A surface that mixes exposed backbone, small nonpolar patches and clustered charges asks a binder to bury carbon without stranding polar groups. The site considered here, on a bacterial sugar-binding transcriptional regulator, is such a surface, made of helices and loops. All structures and outcomes below are model predictions, and experiments might show different effects on binding.

Target sequence: MNTQLIVQVARLYYEHDLTQQQIADKLNITRQKVSRLLRQGREEGIVNVCINDPTPSDPQLETELLETFDLNKVILTGSNGLEQENLRHSIGIAASDYLRQILKDDDFIGIGWGRTLFEVVNTLRSDKMIRINVIPMIGGVGDMSPSFQVNELARLLAEAFGGTYRPIYAPAFTQDIEEWKAIMDTREVRQIVKLWPRLDIAVVGVGQVEFQKKSSMFFTDHITPAALDRLESEGGVGDICGNFFDIQGKPVADIPGIVGVNLEQLRNIPEVIAAAGGLEKVDALAGALWGGFIKTLVTDVVTARAVLTSHKEEVML

Starting minibinder: MSEKEKRYRVTVSFRVGDDPRRDVVEREFLGPDAIAEVIEEALAEAKAKSDSLTYFIPVLRLN

Here is the predicted structure of the unmutated complex.
């Protein structure tokens, strides 16, 4: 792998506007090789191409979502037929654009964790400095990639605007109440928890529950078999920051010792932006919306329609 | 089971400078009453070794 050559070709093409033939002539290589190097640079992440596709307008769908769930805002992306990675990327761009519009100096902004929120912070670009204070809303999760961990996402969000962040030095999950109390008594954790009532904005993902894949859920190493049984028997469909709920948004399972914001605290935040999409998340999104935890929804149009259909069917029962 | 029989591991993961490799501070101990103190000690050691960011501190029950 010749990373230096890939970078050189990419700069000539994207930054200096040379044609592929001009690059080929300049570097004394074939145009076909230039093309392969550019493709390789995209595939390997050396070059990230971002196309800002204006969200397709669907005023009826937006209005119906706003009225059904009493939302402040709905932001729909057009991504019908895209792979899951591209879907998360489109949702991430839309959410980051919205953040740039609403953030103000001295805002306290909470952030969760996960792949979609990584897309939000990783695509964030701002020409202005905003003195935000970024606060983790949940502790770390052991099986999660370092890139998706809450402290890393908080750092990236703060750096995008030249703000500050405070890391949380705790796991998200504990196995019993004694562990939870011990962690909550640390000075470092108490300093974060005190800030949660002061949050002006929260950016969260929404996790789905998949009972056929119990051993593959993020939480299997940290959730007891008894809690998994309660989750299933009580009809758990999803979570926000480790707080599980059913299709009506009622808390379920009471998984012991979450080091994170709870659902009541979440309801009290003036702006909660949920960035999530995919047909596998429809029930989780429907429950989160019905429960009133979300104030702004950022999702793709296909998922949004499925959420409305799911909700209407549940209301008819 | 008494609290003294519960075994734990605390791991603080961090980076030193621009090194892409992660370094860790680990502590194994007995009993949940020590968790808070051990976290504070491990974090202090990691901060003394690094000006990079820590992003994860798992507390793992070993039994």
């Amino acid at each position: 792998m010749n990373t230096q050559l890939i970078v050189q070709v990419a700069r000539l093409y994207y930054e200096h506007d040379l044609t592929q033939q001009q690059i080929a002539d300049k570097l004394n290589i074939t145009r076909q090789k230039v093309s392969r190097l550019l493709r390789q640079g995209r595939e390997e992440g050396i070059v990230n191409v971002c196309i800002n596709d204006p969200t397709p307008s669907d005023p009826q769908l937006e209005t119906e979502l706003l009225e059904t769930f009493d939302l402040n805002k709905v932001i729909l992306t057009g991504s019908n037929g895209l792979e899951q990675e591209n879907l998360r990327h489109s949702i991430g761009i839309a959410a980051s654009d919205y953040l740039r519009q609403i953030l103000k100096d001295d805002d306290f902004i909470g952030i969760g964790w996960g792949r979609t929120l990584f897309e939000v912070v990783n695509t964030l670009r701002s020409d202005k400095m905003i003195r935000i204070n970024v606060i983790p809303m949940i502790g770390g999760v052991g099986d999660m990639s370092p890139s998706f961990q809450v402290n890393e996402l908080a750092r990236l969000l703060a750096e995008a605007f030249g703000g500050t962040y405070r890391p949380i030095y705790a796991p998200a999950f504990t196995q019993d109440i004694e562990e939870w109390k011990a962690i909550m008594d640390t000075r470092e954790v108490r300093q974060i928890v005190k800030l949660w009532p002061r949050l002006d904005i929260a950016v969260v993902g929404v996790g789905q529950v998949e009972f056929q894949k119990k051993s593959s859920m993020f939480f299997t190493d940290h959730i007891t078999p008894a809690a998994l049984d309660r989750l299933e028997s009580e009809g758990g469909v999803g979570d926000i920051c480790g707080n599980f709920f059913d299709i009506q948004g009622k808390p379920v399972a009471d998984i012991p010792g979450i080091v994170g914001v709870n659902l009541e605290q979440l309801r009290n935040i003036p702006e909660v932006i949920a960035a999530a999409g995919g047909l596998e998340k429809v029930d989780a999104l429907a429950g989160a919306l019905w429960g009133g935890f979300i104030k702004t929804l950022v999702t793709d149009v296909v998922t949004a329609r499925a959420v409305l259909t799911s909700h209407k069917e549940e209301v008819m029962l | 089971m008494s609290e003294k029989e519960k075994r734990y591991r605390v791991t603080v993961s961090f980076r030193v400078g621009d090194d892409p490799r992660r370094d860790v501070v680990e502590r194994e101990f007995l009993g949940p009453d020590a968790i808070a103190e051990v976290i504070e000690e491990a974090l202090a050691e990691a901060k003394a070794k690094s000006d990079s960011l820590t992003y994860f501190i798992p507390v793992l029950r070993l039994n």

Binder positions run from 1 to 63; all higher numbers belong to the target.

The first design combines Ala36His, Phe56Tyr and Arg61Leu. Helical Ala36 rests on Thr186; on the third strand, Phe56 covers Gly140–Gly142 and Gln149, while Arg61 forms salt bridges with Asp176 and Glu179. The variant is predicted to lose affinity and is dropped. It has no reliable pose; removing the charge pairs may contribute, but the substitutions cannot be separated.

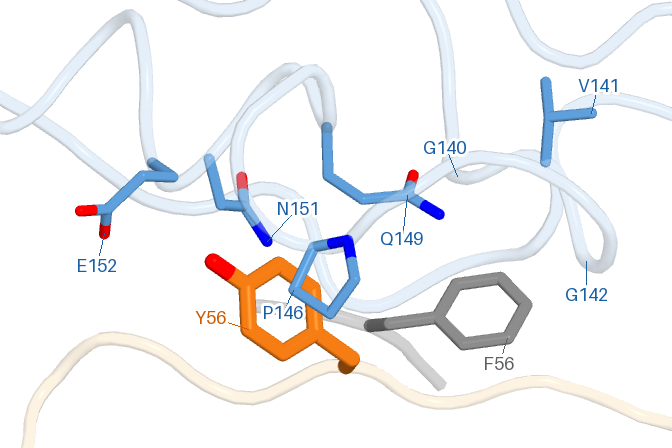
Phe56Tyr overlaid on the earlier pose near Gly140–Gly142 and Gln149, with the old side chain gray, the new one orange and target residues blue. Only one of the repeated predictions is pictured each time, with dashes for its possible hydrogen bonds; the text goes by what most predictions agree on, which may be fewer bonds.

Lys6Arg alters a loop residue paired with Asp176 and Glu178. This design is expected to fall short of the starting binder, which is retained. The model cannot place it confidently. Since the charge is conserved, the broader guanidinium group may fit these carboxylates less well.

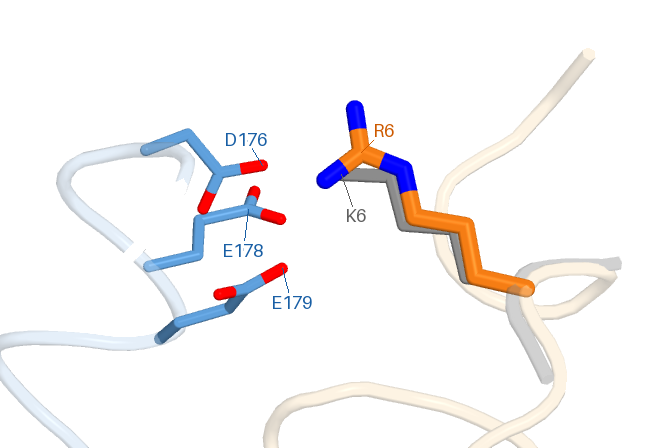
Lys6Arg overlaid on the earlier pose beside Asp176, Glu178 and Glu179.

Pro32Leu, Phe56Leu and Ile57Val replace residues lying against Glu178, the Gly140–Gly142 loop and Tyr169, respectively. The modelled interface is about as stable as before, so the starting binder stays. Leu32 meets Ala182, Leu56 takes over Tyr169, Val57 grazes Gly142, and Val59 leaves Pro171. Packing seems to be redistributed without net gain.

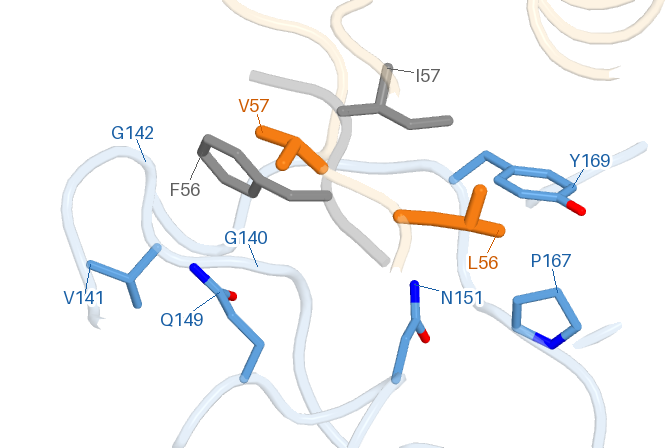
Phe56Leu and Ile57Val near Gly142 and Tyr169.

Leu43Gln changes a helix residue that sits against Tyr169 and Glu188. Predicted affinity falls, and the substitution is discarded. Although the pose is uncertain, a polar amide probably covers the tyrosine ring less well than leucine does.

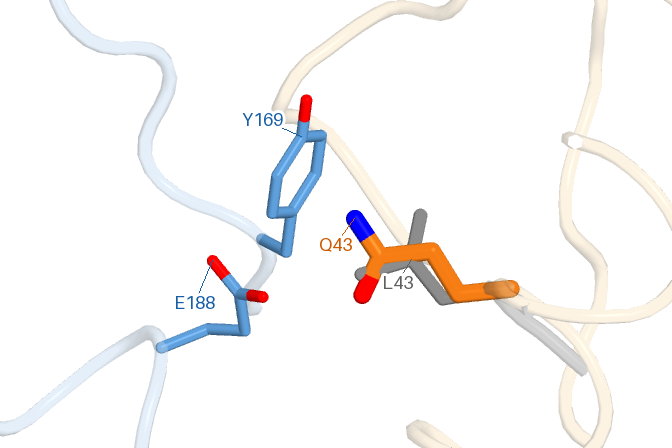
Leu43Gln overlaid on the earlier pose beside Tyr169 and Glu188.

Ile57Val and Pro58Asp alter neighbors on the third strand: Ile57 touches Tyr169, whereas Pro58 has no persistent partner. The variant is expected to far surpass the starting binder and becomes the best design so far. Val57 contacts Tyr169 and Ala170, and Asp58 lies against Gly142 and hydrogen-bonds to His222. Tyr8 gains a hydrogen bond to Asp176, while Glu40 and Lys47 lose their salt bridges. The new polar anchor, or relief of proline's backbone constraint, may help seat the strand, though neither substitution is tested alone.

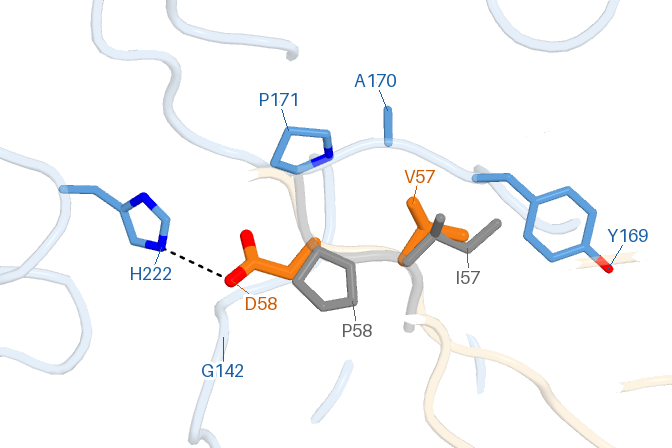
Ile57Val and Pro58Asp with Gly142, Tyr169, Ala170 and His222.

Tyr8Gln, Leu53Arg and Phe56Trp come next. Tyr8, on the first strand, contacts Asp176 and Glu179, loop residue Leu53 leans on Arg155, and Phe56 now spans Pro146, Gln149, Asn151 and Glu152. The predicted interface is much less stable, and the design is set aside. No dependable pose emerges; repulsion between Arg53 and Arg155, or crowding by tryptophan, could be responsible.

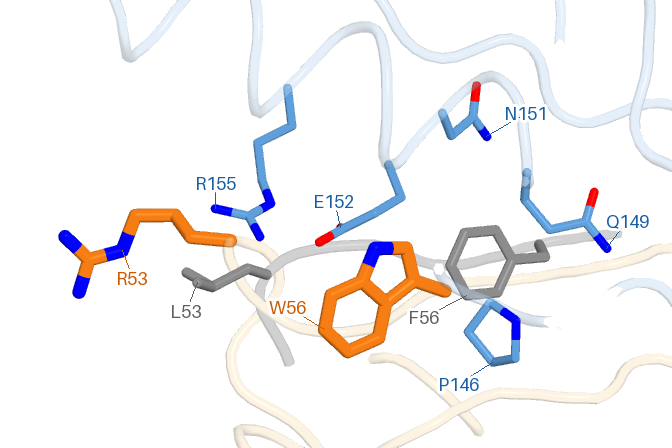
Phe56Trp and Leu53Arg overlaid on the earlier pose near Pro146, Gln149 and Arg155.

Tyr8Gln is then combined with Thr54Phe and Val57Leu. Tyr8 hydrogen-bonds to Asp176 and Thr54 to Glu152, while Val57 rests on Tyr169 and Ala170. The variant loses computed affinity and is not kept. Gln8 bonds to Glu179 instead, Phe54 moves to Tyr169, and Leu57 keeps valine's partners. Losing the original hydrogen bonds may matter, as may the approach of binder Arg15 to the like-charged Arg155.

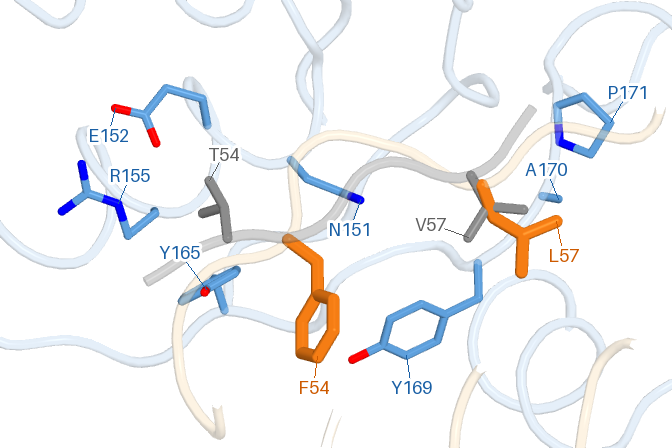
Val57Leu and Thr54Phe near Glu152, Arg155, Tyr169 and Ala170.

Leu53Asp, Thr54Tyr and Arg61Gln replace two loop residues that contact Arg155 and the arginine paired with Asp176. The design is expected to fall far short of the best design so far, which stands. Asp53 keeps only a backbone hydrogen bond to Tyr165, Tyr54 scarcely reaches Gln149, and Gln61 merely touches Gln175. Giving up the Arg155 packing, the Glu152 hydrogen bond and a salt bridge together probably explains the decline.

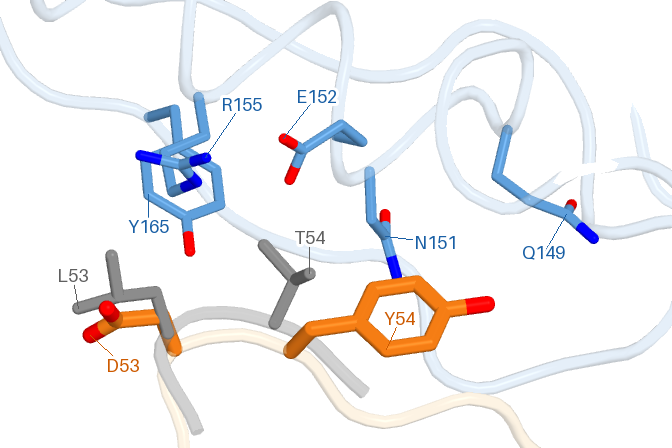
Thr54Tyr and Leu53Asp near Gln149, Glu152, Arg155 and Tyr165.

Phe14Tyr and Arg15Leu, on the first strand, accompany Phe56Ser. Phe14 has no lasting target contact, Arg15 brushes Pro146 and Ser147, and Phe56 lies between Pro146 and Glu152. The modelled interface is more stable, and all three are carried forward. Leu15 settles on Pro146, Tyr14 grazes it, Ser56 hydrogen-bonds to Gln149, and Leu60 reaches Asp221. Leucine plausibly suits the proline ring and serine the glutamine amide, although their shares are unknown.

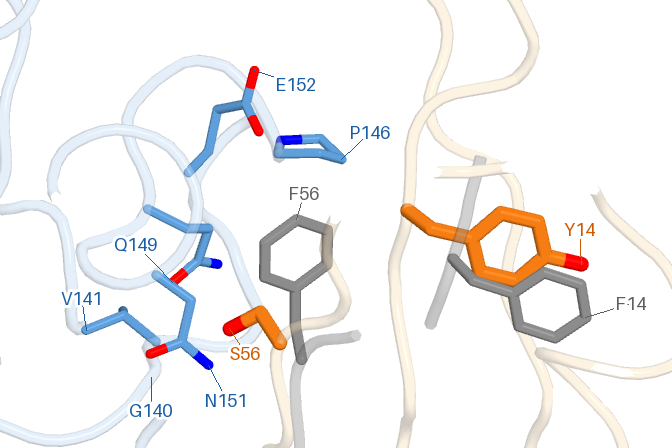
Phe56Ser and Phe14Tyr near Pro146, Gln149, Asn151 and Glu152.

Ile35Ser, Leu53Pro and Val57Ile alter three nonpolar contacts: helical Ile35 with Glu179 and Ala182, Leu53 with Arg155, and Val57 with Tyr169 and Ala170. Predicted affinity drops sharply, and none is retained. The binding geometry is unresolved, but serine offers little nonpolar surface and proline may distort the loop.

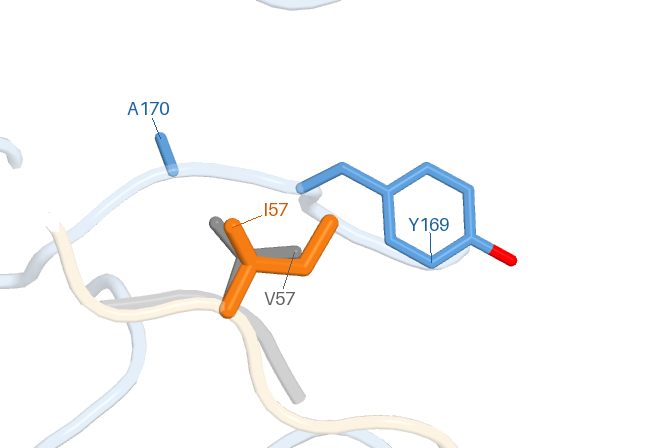
Val57Ile overlaid on the earlier pose beside Tyr169 and Ala170.

Arg22Tyr changes a second-strand residue that touches Pro146 and hydrogen-bonds to the backbone of Gly142 and Met144. The variant is expected to surpass the best design so far and replaces it. Tyr22 keeps only the Pro146 contact. Aromatic rings often stack well on proline, which may outweigh the lost hydrogen bonds.

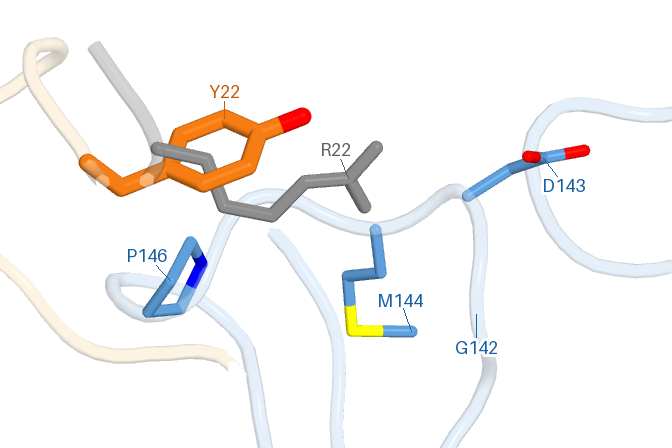
Arg22Tyr beside Gly142, Met144 and Pro146.

Tyr8Ala and Ala36Met replace the tyrosine bonded to Asp176 and an alanine in slight contact with Ala182 and Thr186. The computed interface is far less stable, so both are rejected. No pose is well supported. Alanine cannot supply tyrosine's hydrogen bond or its packing on Glu179, and methionine may crowd the helix.

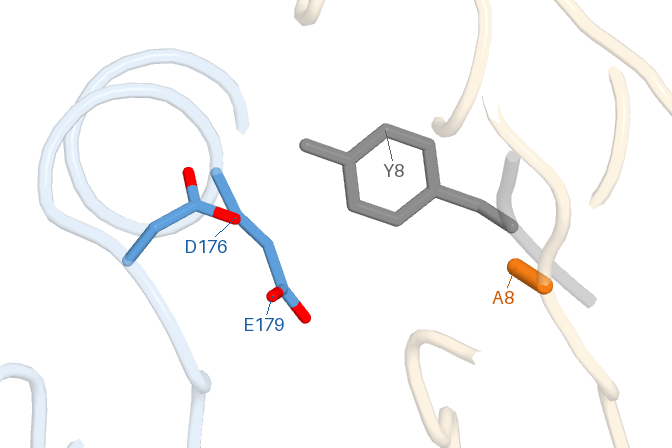
Tyr8Ala overlaid on the earlier pose beside Asp176 and Glu179.

Leu15Gln, Val57Ile and Asp58Leu affect the contacts with Pro146, with Tyr169 and Ala170, and with Gly142 and His222, respectively. A large loss of affinity is predicted, and the design is abandoned. Its placement is uncertain, but leucine cannot reproduce the hydrogen bonds of Asp58 to His222 and the Gly142 backbone, and glutamine may cover Pro146 poorly.

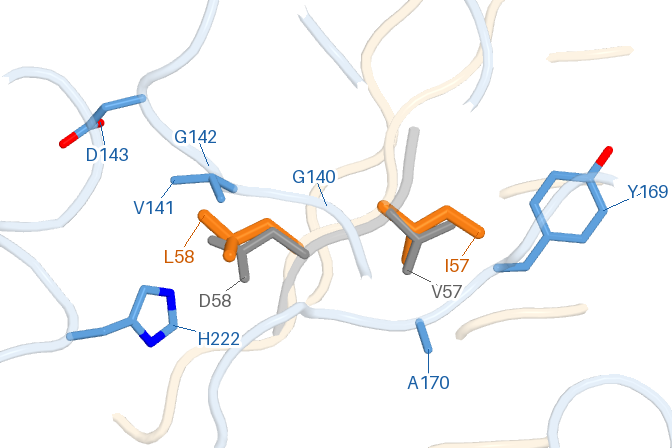
Asp58Leu and Val57Ile overlaid on the earlier pose near Gly142, Tyr169 and His222.

Tyr22Leu and Ile39Leu replace the ring on Pro146 and a helix residue just reaching Tyr169. The variant is expected to bind much more weakly than the best design so far and is not pursued. Leu22 still meets Pro146 and Leu39 packs against Tyr169, while Ile35 leaves Ile183 and Thr54 leaves Asn151. Lost aromatic stacking or a shifted helix may contribute, but these contacts do not fully explain so large a change.

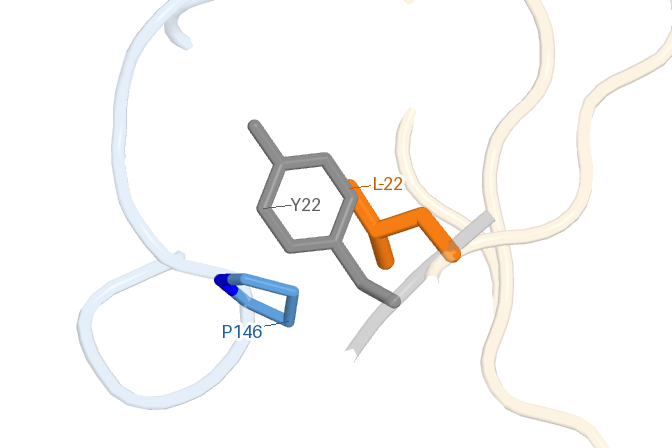
Tyr22Leu beside Pro146.

Ile35Val, Ala36Gly and Ser52Ala each shorten a side chain. Ile35 contacts Glu179, Ala182 and Ile183, Ala36 skims Ala182 and Thr186, and loop residue Ser52 has no regular partner. The predicted interface is more stable, and the three are adopted. Val35 retains Ala182 and Ile183, Gly36 skims Thr186, Ala52 remains unengaged, and Pro32 gains Glu179. Smaller residues may let the helix sit closer, though the contacts leave the cause open.

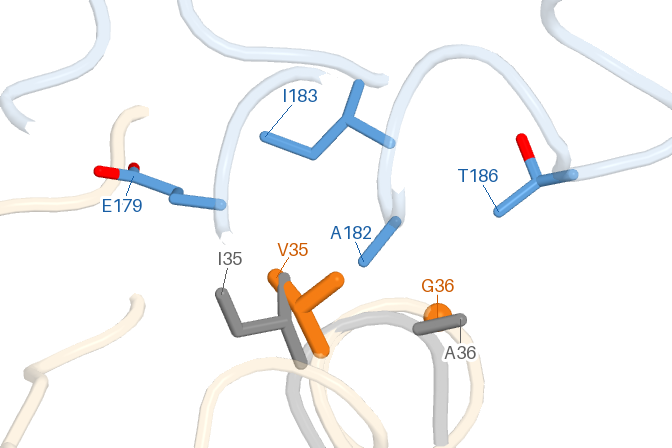
Ile35Val and Ala36Gly near Glu179, Ala182, Ile183 and Thr186.

This last design is the best overall, with a confidently modelled interface and predicted binding far better than at the start. It carries Phe14Tyr, Arg15Leu, Arg22Tyr, Ile35Val, Ala36Gly, Ser52Ala, Phe56Ser, Ile57Val and Pro58Asp.

Final minibinder: MSEKEKRYRVTVSYLVGDDPRYDVVEREFLGPDAVGEVIEEALAEAKAKSDALTYSVDVLRLN

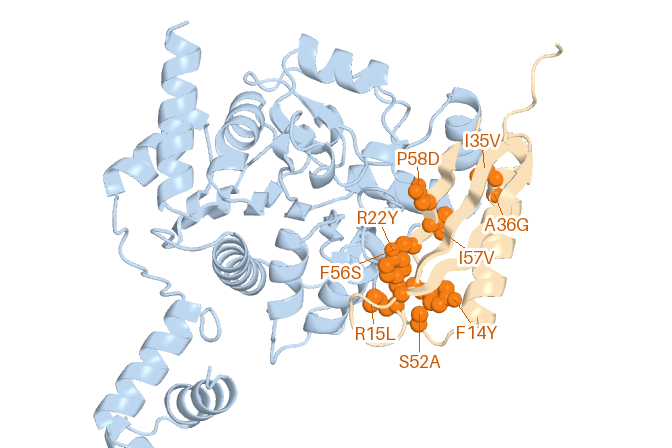
The final complex, with the target pale blue, the binder pale orange and side chains that differ from the start as orange spheres.

For this target, the predictions favor a third strand of compact residues: Ser56 against Gln149, Val57 on Tyr169 and Ala170, and Asp58 hydrogen-bonded to Gly142 and His222. They favor Leu15 and an aromatic Tyr22 over Pro146, Leu43 on Tyr169, and small residues at 35 and 36, with 35 kept nonpolar. The acidic stretch from Asp176 to Glu179 is matched by Lys6, Tyr8 and Arg61, while Leu53 and Thr54 fit Arg155 and Glu152.

Single substitutions support only the preferences for Tyr22 over arginine, Lys6 over arginine and Leu43 over glutamine. Evidence from combined substitutions argues more tentatively against bulk at 36, 54 and 56, charge or proline at 53, and removal of the polar groups at 8, 58 and 61.